User: The target is an HPt domain-containing protein from Alphaproteobacteria, and the binder is an antibody Fv, numbered sequentially along each chain.

Target: MGGPASRMLTPEAYRKANAALEEVIPPIDDEVRRLLQELQDALQAKQAGGRDVMWNNAHEIRGLAGTVRKVTLGQAANLICHYLNDTAADFIPDQGVMQTIVVVAHQALREDADTDPMIKVLVQDGARAVLAQRHREGRD

Starting design: VH: QVKLVQSGAEVKKPGASVKVSCKASGYTFDGSIVAWVRQAPGQGLEWIGEILPAHGVTNYAQKFQGRATMTADTSTSTVYMELSSLRSEDTAVYYCARQVNLLVGLTVWGQGTTVTVSS VL: DIQMTQSPSSLSASVGDRVTITCQASQDISLSLNWYQQKPGKAPKLLIYYTDKLQSGVPSRFSGSGSGTDYTFTISSLQPEDIATYYCQQTYKSSKTFGGGTKVEIK

The two are predicted to dock like this:
């Protein structure tokens, strides 16, 4: 067995281990931003496989939003997933509806986004736009 | 073509209020944000606040909380900014500006309204 | 509110020079940073949004970069029409504060 130092971490050793872990784990905000940029690029490219990129990236953002407890970010990502559900792999989504939600998702990374009433109403507008657009596309 | 046209110059005494209007044309109130920014003579830009006209929802800089009030009249496509308890340091050009969406900055600016506060 | 410290407050450069302006935020603003140009007697004009995205119609000699708290605006080759004051603006918090400005003049 070990002595006192080997039985448990000193406060300094514990702080060093936590600091080292934080340096290995990439900032979640940077990863979300990367995923949003890829999604936005796929949206604009209008190419085969773009729908899967958009859905997969939104799904991953939704999971990460739970990890960082960003409710509005999760809501925006979920709207993207919902809009793209029940579509063919070569589906080209409406640019205006998707861009509206992507913009809200970017803003949902802000520190105070979950308490910003402006962001909240824009998420609600996005939800209504998705419902209406799914209707126009015959998927409701 | 999107335009923002502001009301004319104002001269006020300390302690008064001023209400500046900003009329939009060339777009509908569609989720765009209208911000208010002022610039005192020889000074930099100062963000006052913003309004989402379609919903009437506002955010203000801490310095202007309690003094600035922004409203919108969707029937005339006009946004208003009222500043109360005026002081000489409120002398400035007041701009309205439109942000087409949350990612893009302020792309369309009004011509500015000069407000002079003097005794 | 997030404080934006812009430097230098003024500079003088020759036509063709590379010009660099910096903004430092009082906290991490996660790339939520715009750059504006204001010529005398005119309203400001958006040049760059979201750190490095060039607004439509803006010449490619203008660029932006940065991350975290430190951001940079660059004019790769200064032109006579670039005489102006330049402002950064953070949009990370709901209160969207500007930097103090940098006046750029031709020598």
């Amino acid at each position: 067995m070990g002595g006192p130092a080997s039985r448990m971490l000193t406060p300094e050793a514990y702080r060093k281990a936590n600091a080292a872990l934080e340096e290995v784990i990439p900032p979640i905000d940077d990863e979300v931003r990367r995923l949003l940029q890829e999604l936005q690029d796929a949206l604009q490219a209008k190419q085969a496989g773009g729908r899967d990129v958009m859905w997969n990236n939104a799904h991953e953002i939704r999971g990460l939003a739970g990890t960082v407890r960003k409710v509005t970010l999760g809501q925006a990502a979920n709207l993207i997933c919902h809009y793209l559900n029940d579509t063919a792999a070569d589906f080209i989504p409406d640019q205006g509806v998707m861009q509206t939600i992507v913009v809200v998702a970017h803003q949902a990374l802000r520190e105070d986004a979950d308490t910003d009433p402006m962001i909240k109403v824009l998420v609600q507008d996005g939800a209504r736009a998705v419902l209406a657009q799914r209707h126009r596309e015959g998927r409701d | 073509q999107v335009k923002l046209v502001q009301s004319g110059a104002e001269v006020k005494k300390p302690g008064a209020s001023v209400k500046v209007s900003c009329k939009a044309s060339g777009y509908t109130f569609d989720g765009s944000i209208v911000a208010w920014v002022r610039q005192a003579p020889g000074q930099g830009l100062e963000w006052i606040g913003e309004i989402l006209p379609a919903h009437g929802v506002t955010n203000y800089a801490q310095k202007f909380q309690g003094r600035a009030t922004m409203t919108a009249d969707t029937s005339t496509s006009t946004v208003y900014m009222e500043l109360s308890s005026l002081r000489s340091e409120d002398t400035a050009v007041y701009y309205c500006a439109r942000q087409v969406n949350l990612l893009v900055g302020l792309t369309v600016w009004g011509q500015g309204t000069t407000v002079t506060v003097s005794s | 509110d997030i404080q934006m410290t812009q430097s230098p407050s003024s500079l003088s450069a020759s036509v063709g020079d590379r010009v660099t302006i910096t903004c430092q935020a009082s906290q991490d603003i996660s790339l939520s940073l715009n750059w504006y140009q204001q010529k005398p007697g005119k309203a400001p004009k958006l040049l760059i949004y979201y750190t490095d995205k060039l607004q439509s119609g803006v010449p490619s000699r203008f660029s932006g970069s940065g991350s975290g708290t430190d951001y940079t605006f660059t004019i790769s080759s200064l032109q006579p029409e670039d005489i102006a004051t330049y402002y950064c603006q953070q949009t990370y918090k709901s209160s969207k504060t500007f930097g103090g400005g940098t006046k750029v003049e031709i020598k």

How does the design sit?

Reply: Heavy-chain CDR-H2 covers a greasy target patch of Pro117, Met118, Val121 and Leu122, while CDR-H3 reaches Val103, His106 and Gln107. The light-chain loops meet the target's Arg33, His106 and charged Arg110–Asp112 stretch. All structures and binding effects here, however believable, are computed rather than measured.

User: What happens with heavy-chain N59K + light-chain T91S?

Reply: Asn59 hydrogen-bonds to the target's Asp116, and Thr91 grazes its Gln107 and Arg110. The modelled interaction gets much weaker, and the candidate has no reliable placement. Lysine might suit an aspartate by charge yet be too long here, though either swap could be responsible.

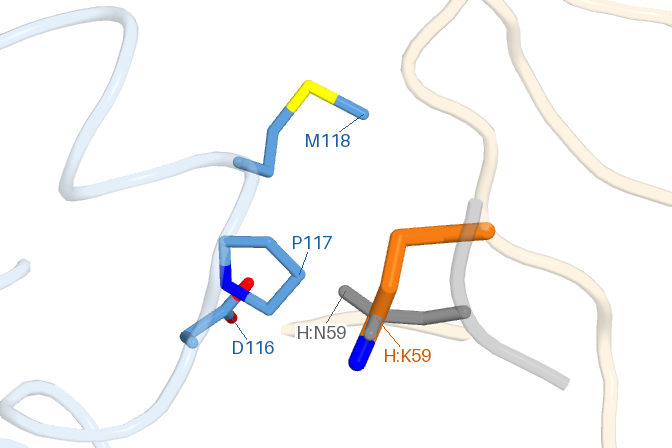
Heavy-chain N59K near Asp116 and Met118, with the old side chain gray, the new one orange and target residues blue. Only one of the repeated predictions is pictured each time, with dashes for its possible hydrogen bonds; a bond that most other predictions lack is treated as absent in the text.

User: And light-chain K93H?

Reply: Lys93 rests against the target's Asp112. The swap is predicted to be harmless but no improvement. Histidine keeps that contact, suggesting lysine's charge is dispensable, although light-chain Tyr50 loses its hydrogen bond to the target's His106.

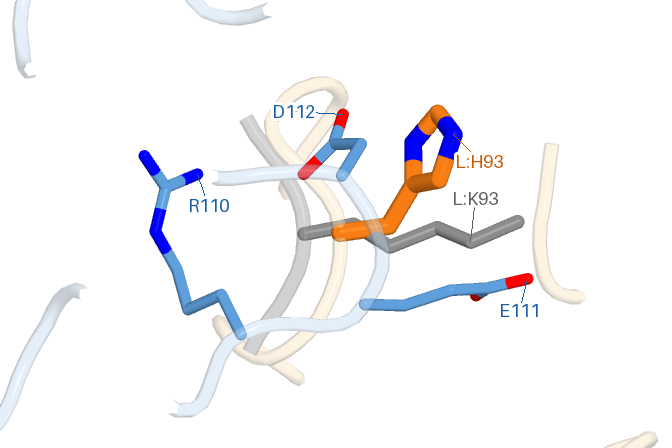
Light-chain K93H beside target Arg110, Glu111 and Asp112.

User: What about light-chain S30D + S94D?

Reply: Ser30 hydrogen-bonds to the target's Arg33, and Ser94 to its Asp112. The pair is predicted to diminish binding sharply, leaving no trustworthy pose. An aspartate facing Asp112 could be repelled, but the swaps can't be judged separately.

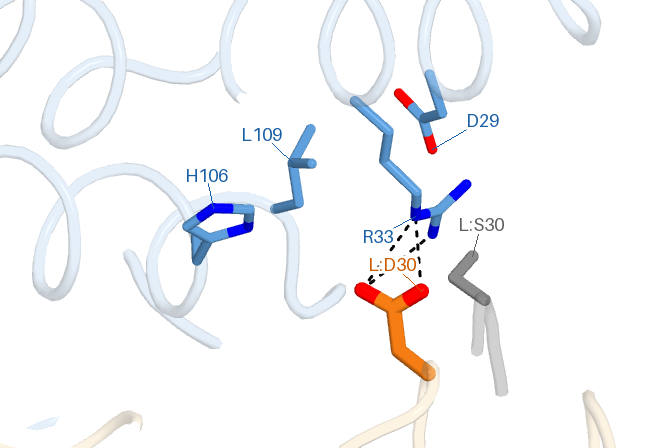
Light-chain S30D near target Asp29, Arg33 and His106.

User: How does light-chain S32L fare?

Reply: Ser32 has no consistent target contact. The modelled interaction stays about the same. Leucine skims the target's Gln107 and Arg110, while light-chain Lys93 and Ser94 lose contacts with Asp112, so gains and losses may cancel. The starting design remains the parent sequence.

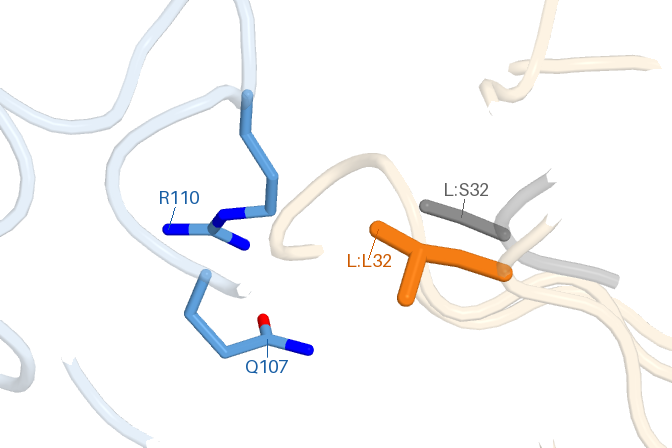
Light-chain S32L beside target Gln107 and Arg110.

User: What does heavy-chain L106P + light-chain D52N do?

Reply: Neither Leu106 nor Asp52 steadily touches the target. Together the swaps are predicted to boost binding, and both enter the parent sequence. The new residues make no steady contact either, and light-chain Tyr50 loses its bond to the target's His106, so contacts don't explain the gain. Proline might stiffen CDR-H3, or removing a negative charge might help.

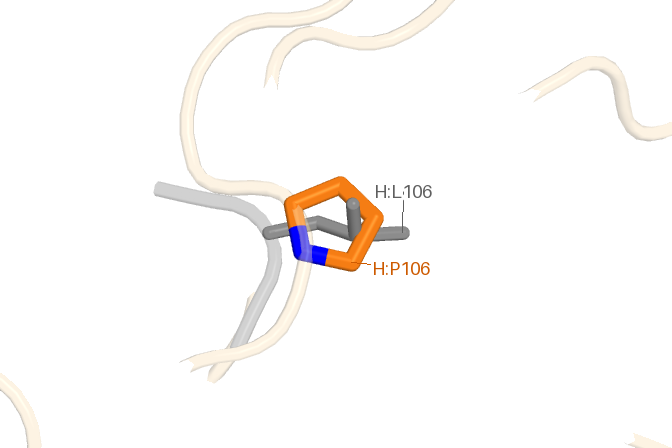
Heavy-chain L106P, with no target residue close enough to draw.

User: How about heavy-chain V104I + light-chain L31G?

Reply: Val104 has no lasting target contact, while Leu31 leans on the target's Arg33. The candidate leaves predicted binding essentially unchanged and isn't kept. Ile104 stays uninvolved and Gly31 gives up Arg33, a loss perhaps offset by a new salt bridge between light-chain Lys93 and the target's Glu111.

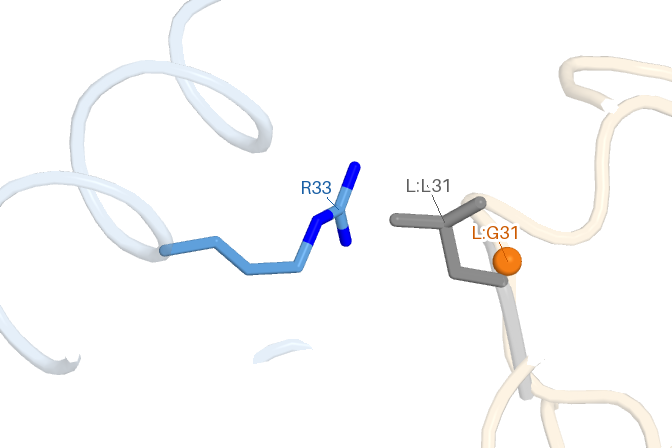
Light-chain L31G beside target Arg33.

User: And heavy-chain L102V + light-chain Y92K?

Reply: Leu102 nestles against the target's Gln107 and Leu122, its backbone hydrogen-bonding to Gln107, and Tyr92 lies along Arg110 and Glu111. This combination is predicted to be very harmful, with no dependable pose. Valine may fall short of Leu122, lysine may repel Arg110, or both.

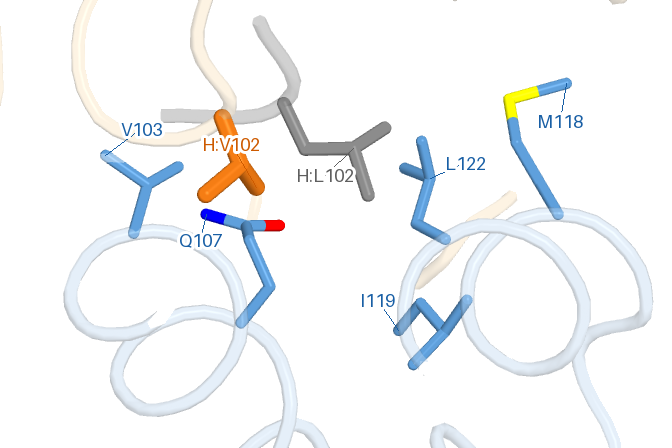
Heavy-chain L102V, with the variant overlaid on the earlier design's pose, among target Val103, Gln107 and Leu122.

User: What about heavy-chain A54N + light-chain S32L?

Reply: Neither Ala54 nor Ser32 holds a steady target contact. The modelled interaction gets stronger, and both swaps join the parent sequence. Asn54 makes no steady contact, and Leu32 brushes the target's Gln107 and Arg110. Elsewhere, light-chain Tyr50 bonds to and presses against the target's His106, and light-chain Tyr92 gains a backbone hydrogen bond to Arg110, suggesting better seating. S32L alone was neutral on an earlier parent, so neither swap can claim the credit.

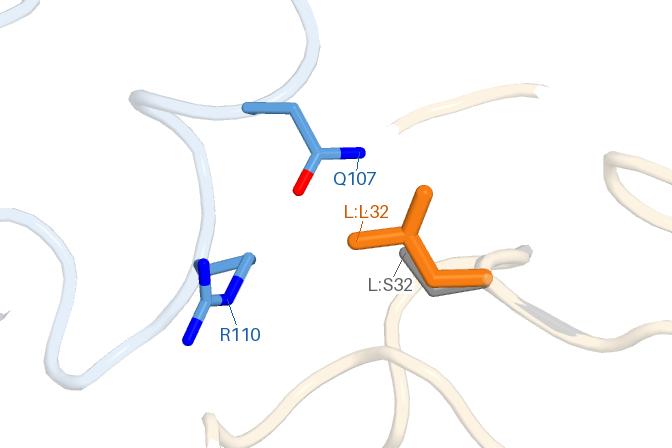
Light-chain S32L near target Gln107 and Arg110.

User: What happens with light-chain Y92M?

Reply: Tyr92 lies against the target's Arg110, bonds to it through its backbone, and hydrogen-bonds to Glu111's backbone. The swap is predicted to diminish binding. Methionine touches both residues but loses the Glu111 bond, and new contacts from light-chain Thr91 and Lys93 don't compensate. A flat aromatic ring probably suits the arginine better than a flexible chain.

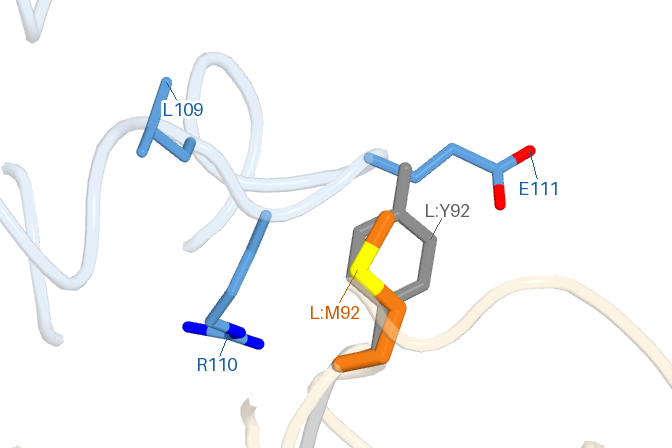
Light-chain Y92M beside target Leu109, Arg110 and Glu111.

User: And light-chain S30N + Y92E?

Reply: Ser30 hydrogen-bonds to the target's Arg33, and Tyr92 engages Arg110 and Glu111 as before. Here the modelled interaction gets weaker. Asn30 bonds to Arg33 through its backbone instead. Glu92 preserves tyrosine's hydrogen bonds but brings a negative charge close to Glu111. Repulsion and the missing ring are plausible causes, though S30N may contribute.

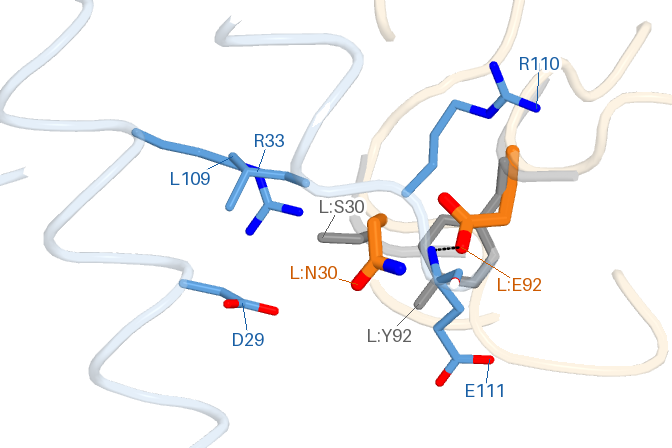
Light-chain Y92E and S30N near target Arg33, Arg110 and Glu111.

User: How does heavy-chain E50S do?

Reply: Glu50 sits against the target's Met118. Predicted binding hardly moves, so the parent sequence stays. Serine only just reaches Met118, suggesting this contact adds little, perhaps because a charged residue is an indifferent partner for methionine.

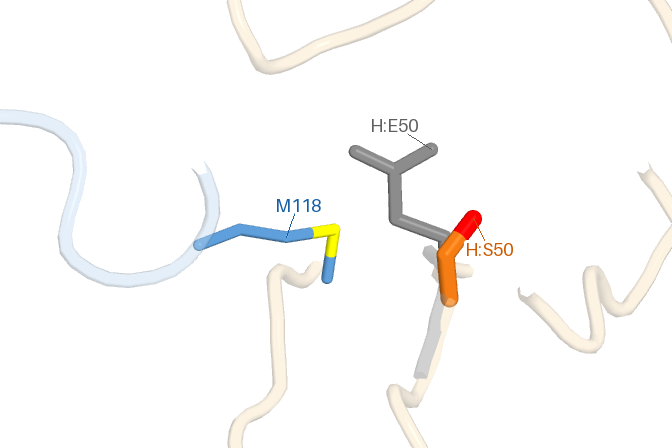
Heavy-chain E50S beside target Met118.

User: What about heavy-chain L52F + light-chain T91S?

Reply: Leu52 fits against the target's Met118 and Leu122, and Thr91 lightly touches Gln107 and Arg110. The pair is predicted to be severely harmful. Phenylalanine adds Val121 to its contacts and serine keeps the same light touch, so contacts don't explain the drop. The ring may be too bulky, but T91S appears in both this and an earlier poor candidate, making it equally suspect.

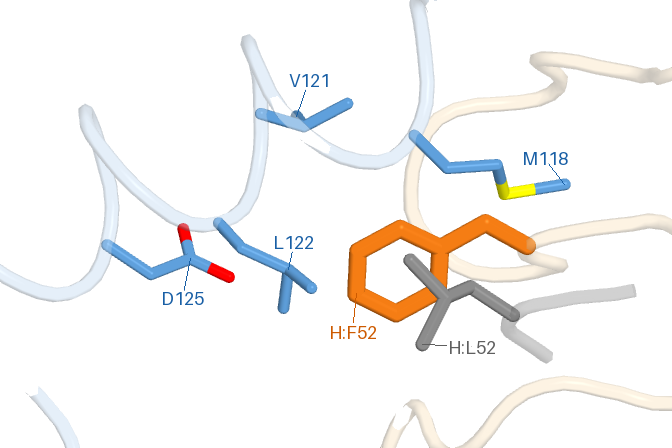
Heavy-chain L52F among target Met118, Val121 and Leu122.

User: And light-chain Y50L + S94D?

Reply: Tyr50 presses against and hydrogen-bonds to the target's His106, while Ser94 grazes Arg110, Asp112 and Asp116. The modelled interaction gets far weaker, and no convincing pose emerges. Leucine lacks tyrosine's ring and hydroxyl, and aspartate again approaches acidic neighbors, so either could be at fault.

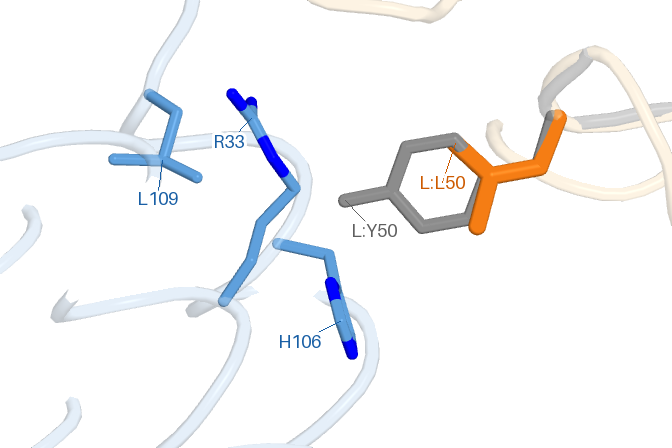
Light-chain Y50L, with the variant overlaid on the earlier design's pose, near target Arg33 and His106.

User: What does light-chain K93S do?

Reply: Lys93 now only skims the target's Arg110, Glu111 and Asp112. The swap is predicted to be helpful and enters the parent sequence. Serine retains just a faint contact with Arg110. Since the bulkier histidine was neutral earlier, a small uncharged residue may let the loop settle beside that arginine, though no new bond shows this.

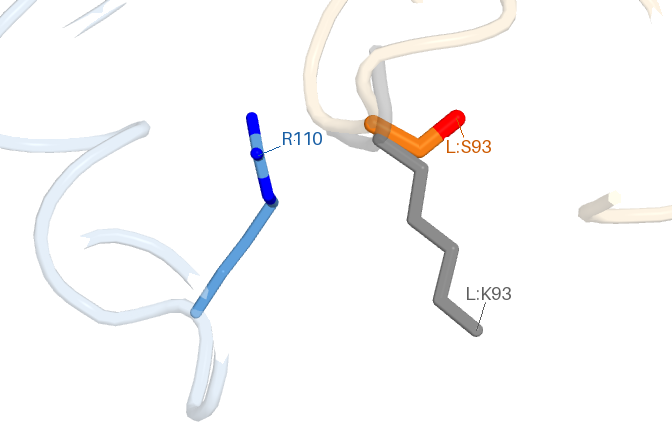
Light-chain K93S beside target Arg110, with the old binder overlaid on the new pose.

User: How about light-chain Y50T + S94N?

Reply: Tyr50 contacts the target's Gln40 and His106, hydrogen-bonding to the latter, and Ser94 brushes Arg110 and Asp116. These swaps are predicted to diminish binding greatly. Asn94 gains hydrogen bonds to Arg110 and Asp116, but Thr50 loses His106 and scarcely reaches Gln40. Losing the ring probably outweighs the new bonds, though the swaps aren't separated.

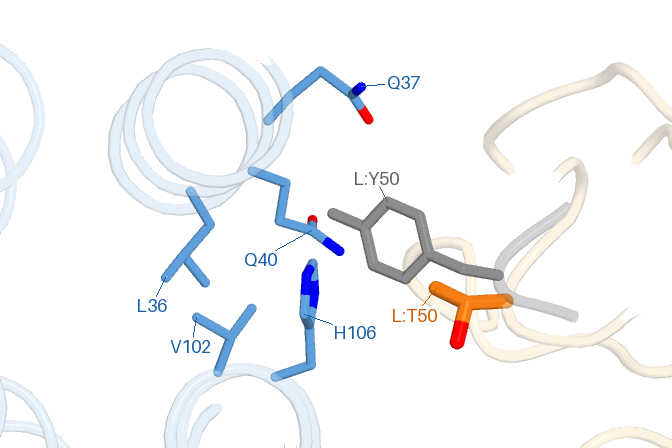
Light-chain Y50T near target Gln40 and His106.

User: Which design is best overall?

Reply: The one carrying heavy-chain A54N + L106P and light-chain S32L + D52N + K93S. It is predicted to bind far better than the start, with a confidently modelled interface.

Final design: VH: QVKLVQSGAEVKKPGASVKVSCKASGYTFDGSIVAWVRQAPGQGLEWIGEILPNHGVTNYAQKFQGRATMTADTSTSTVYMELSSLRSEDTAVYYCARQVNLLVGPTVWGQGTTVTVSS VL: DIQMTQSPSSLSASVGDRVTITCQASQDISLLLNWYQQKPGKAPKLLIYYTNKLQSGVPSRFSGSGSGTDYTFTISSLQPEDIATYYCQQTYSSSKTFGGGTKVEIK

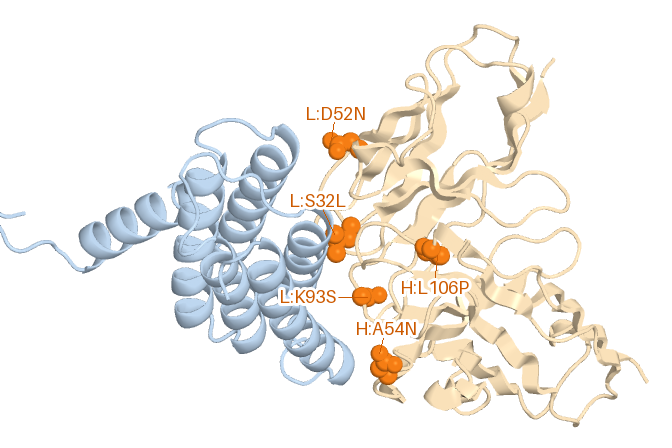
The final complex, with the target pale blue, the binder pale orange and side chains differing from the start as orange spheres.

User: What does this target want from a binder?

Reply: The predictions favor aliphatic side chains over its greasy surface. Heavy-chain Leu52 and Val57 cover the Met118 patch, Leu102 spans Val103 and Leu122, and Leu103 and light-chain Leu32 also meet Val103. Polar partners line the edges: heavy-chain His55 bonds to the target's Asp125, light-chain Ser30 to Arg33 and His106, and light-chain Asp28 and Lys53 form salt bridges with Arg33 and Asp41.

They also favor light-chain tyrosines at 50, facing the target's His106, and 92, facing Arg110, with a small serine at 93. Heavy-chain Pro106 and Asn54 and light-chain Asn52 come from improved pairs without steady contacts of their own.

The predictions argue against replacing either tyrosine, most directly Tyr92. On evidence from paired swaps only, they also discourage acids at light-chain 92 or 94, serine at light-chain 91, and resizing heavy-chain Leu52, Asn59 or Leu102.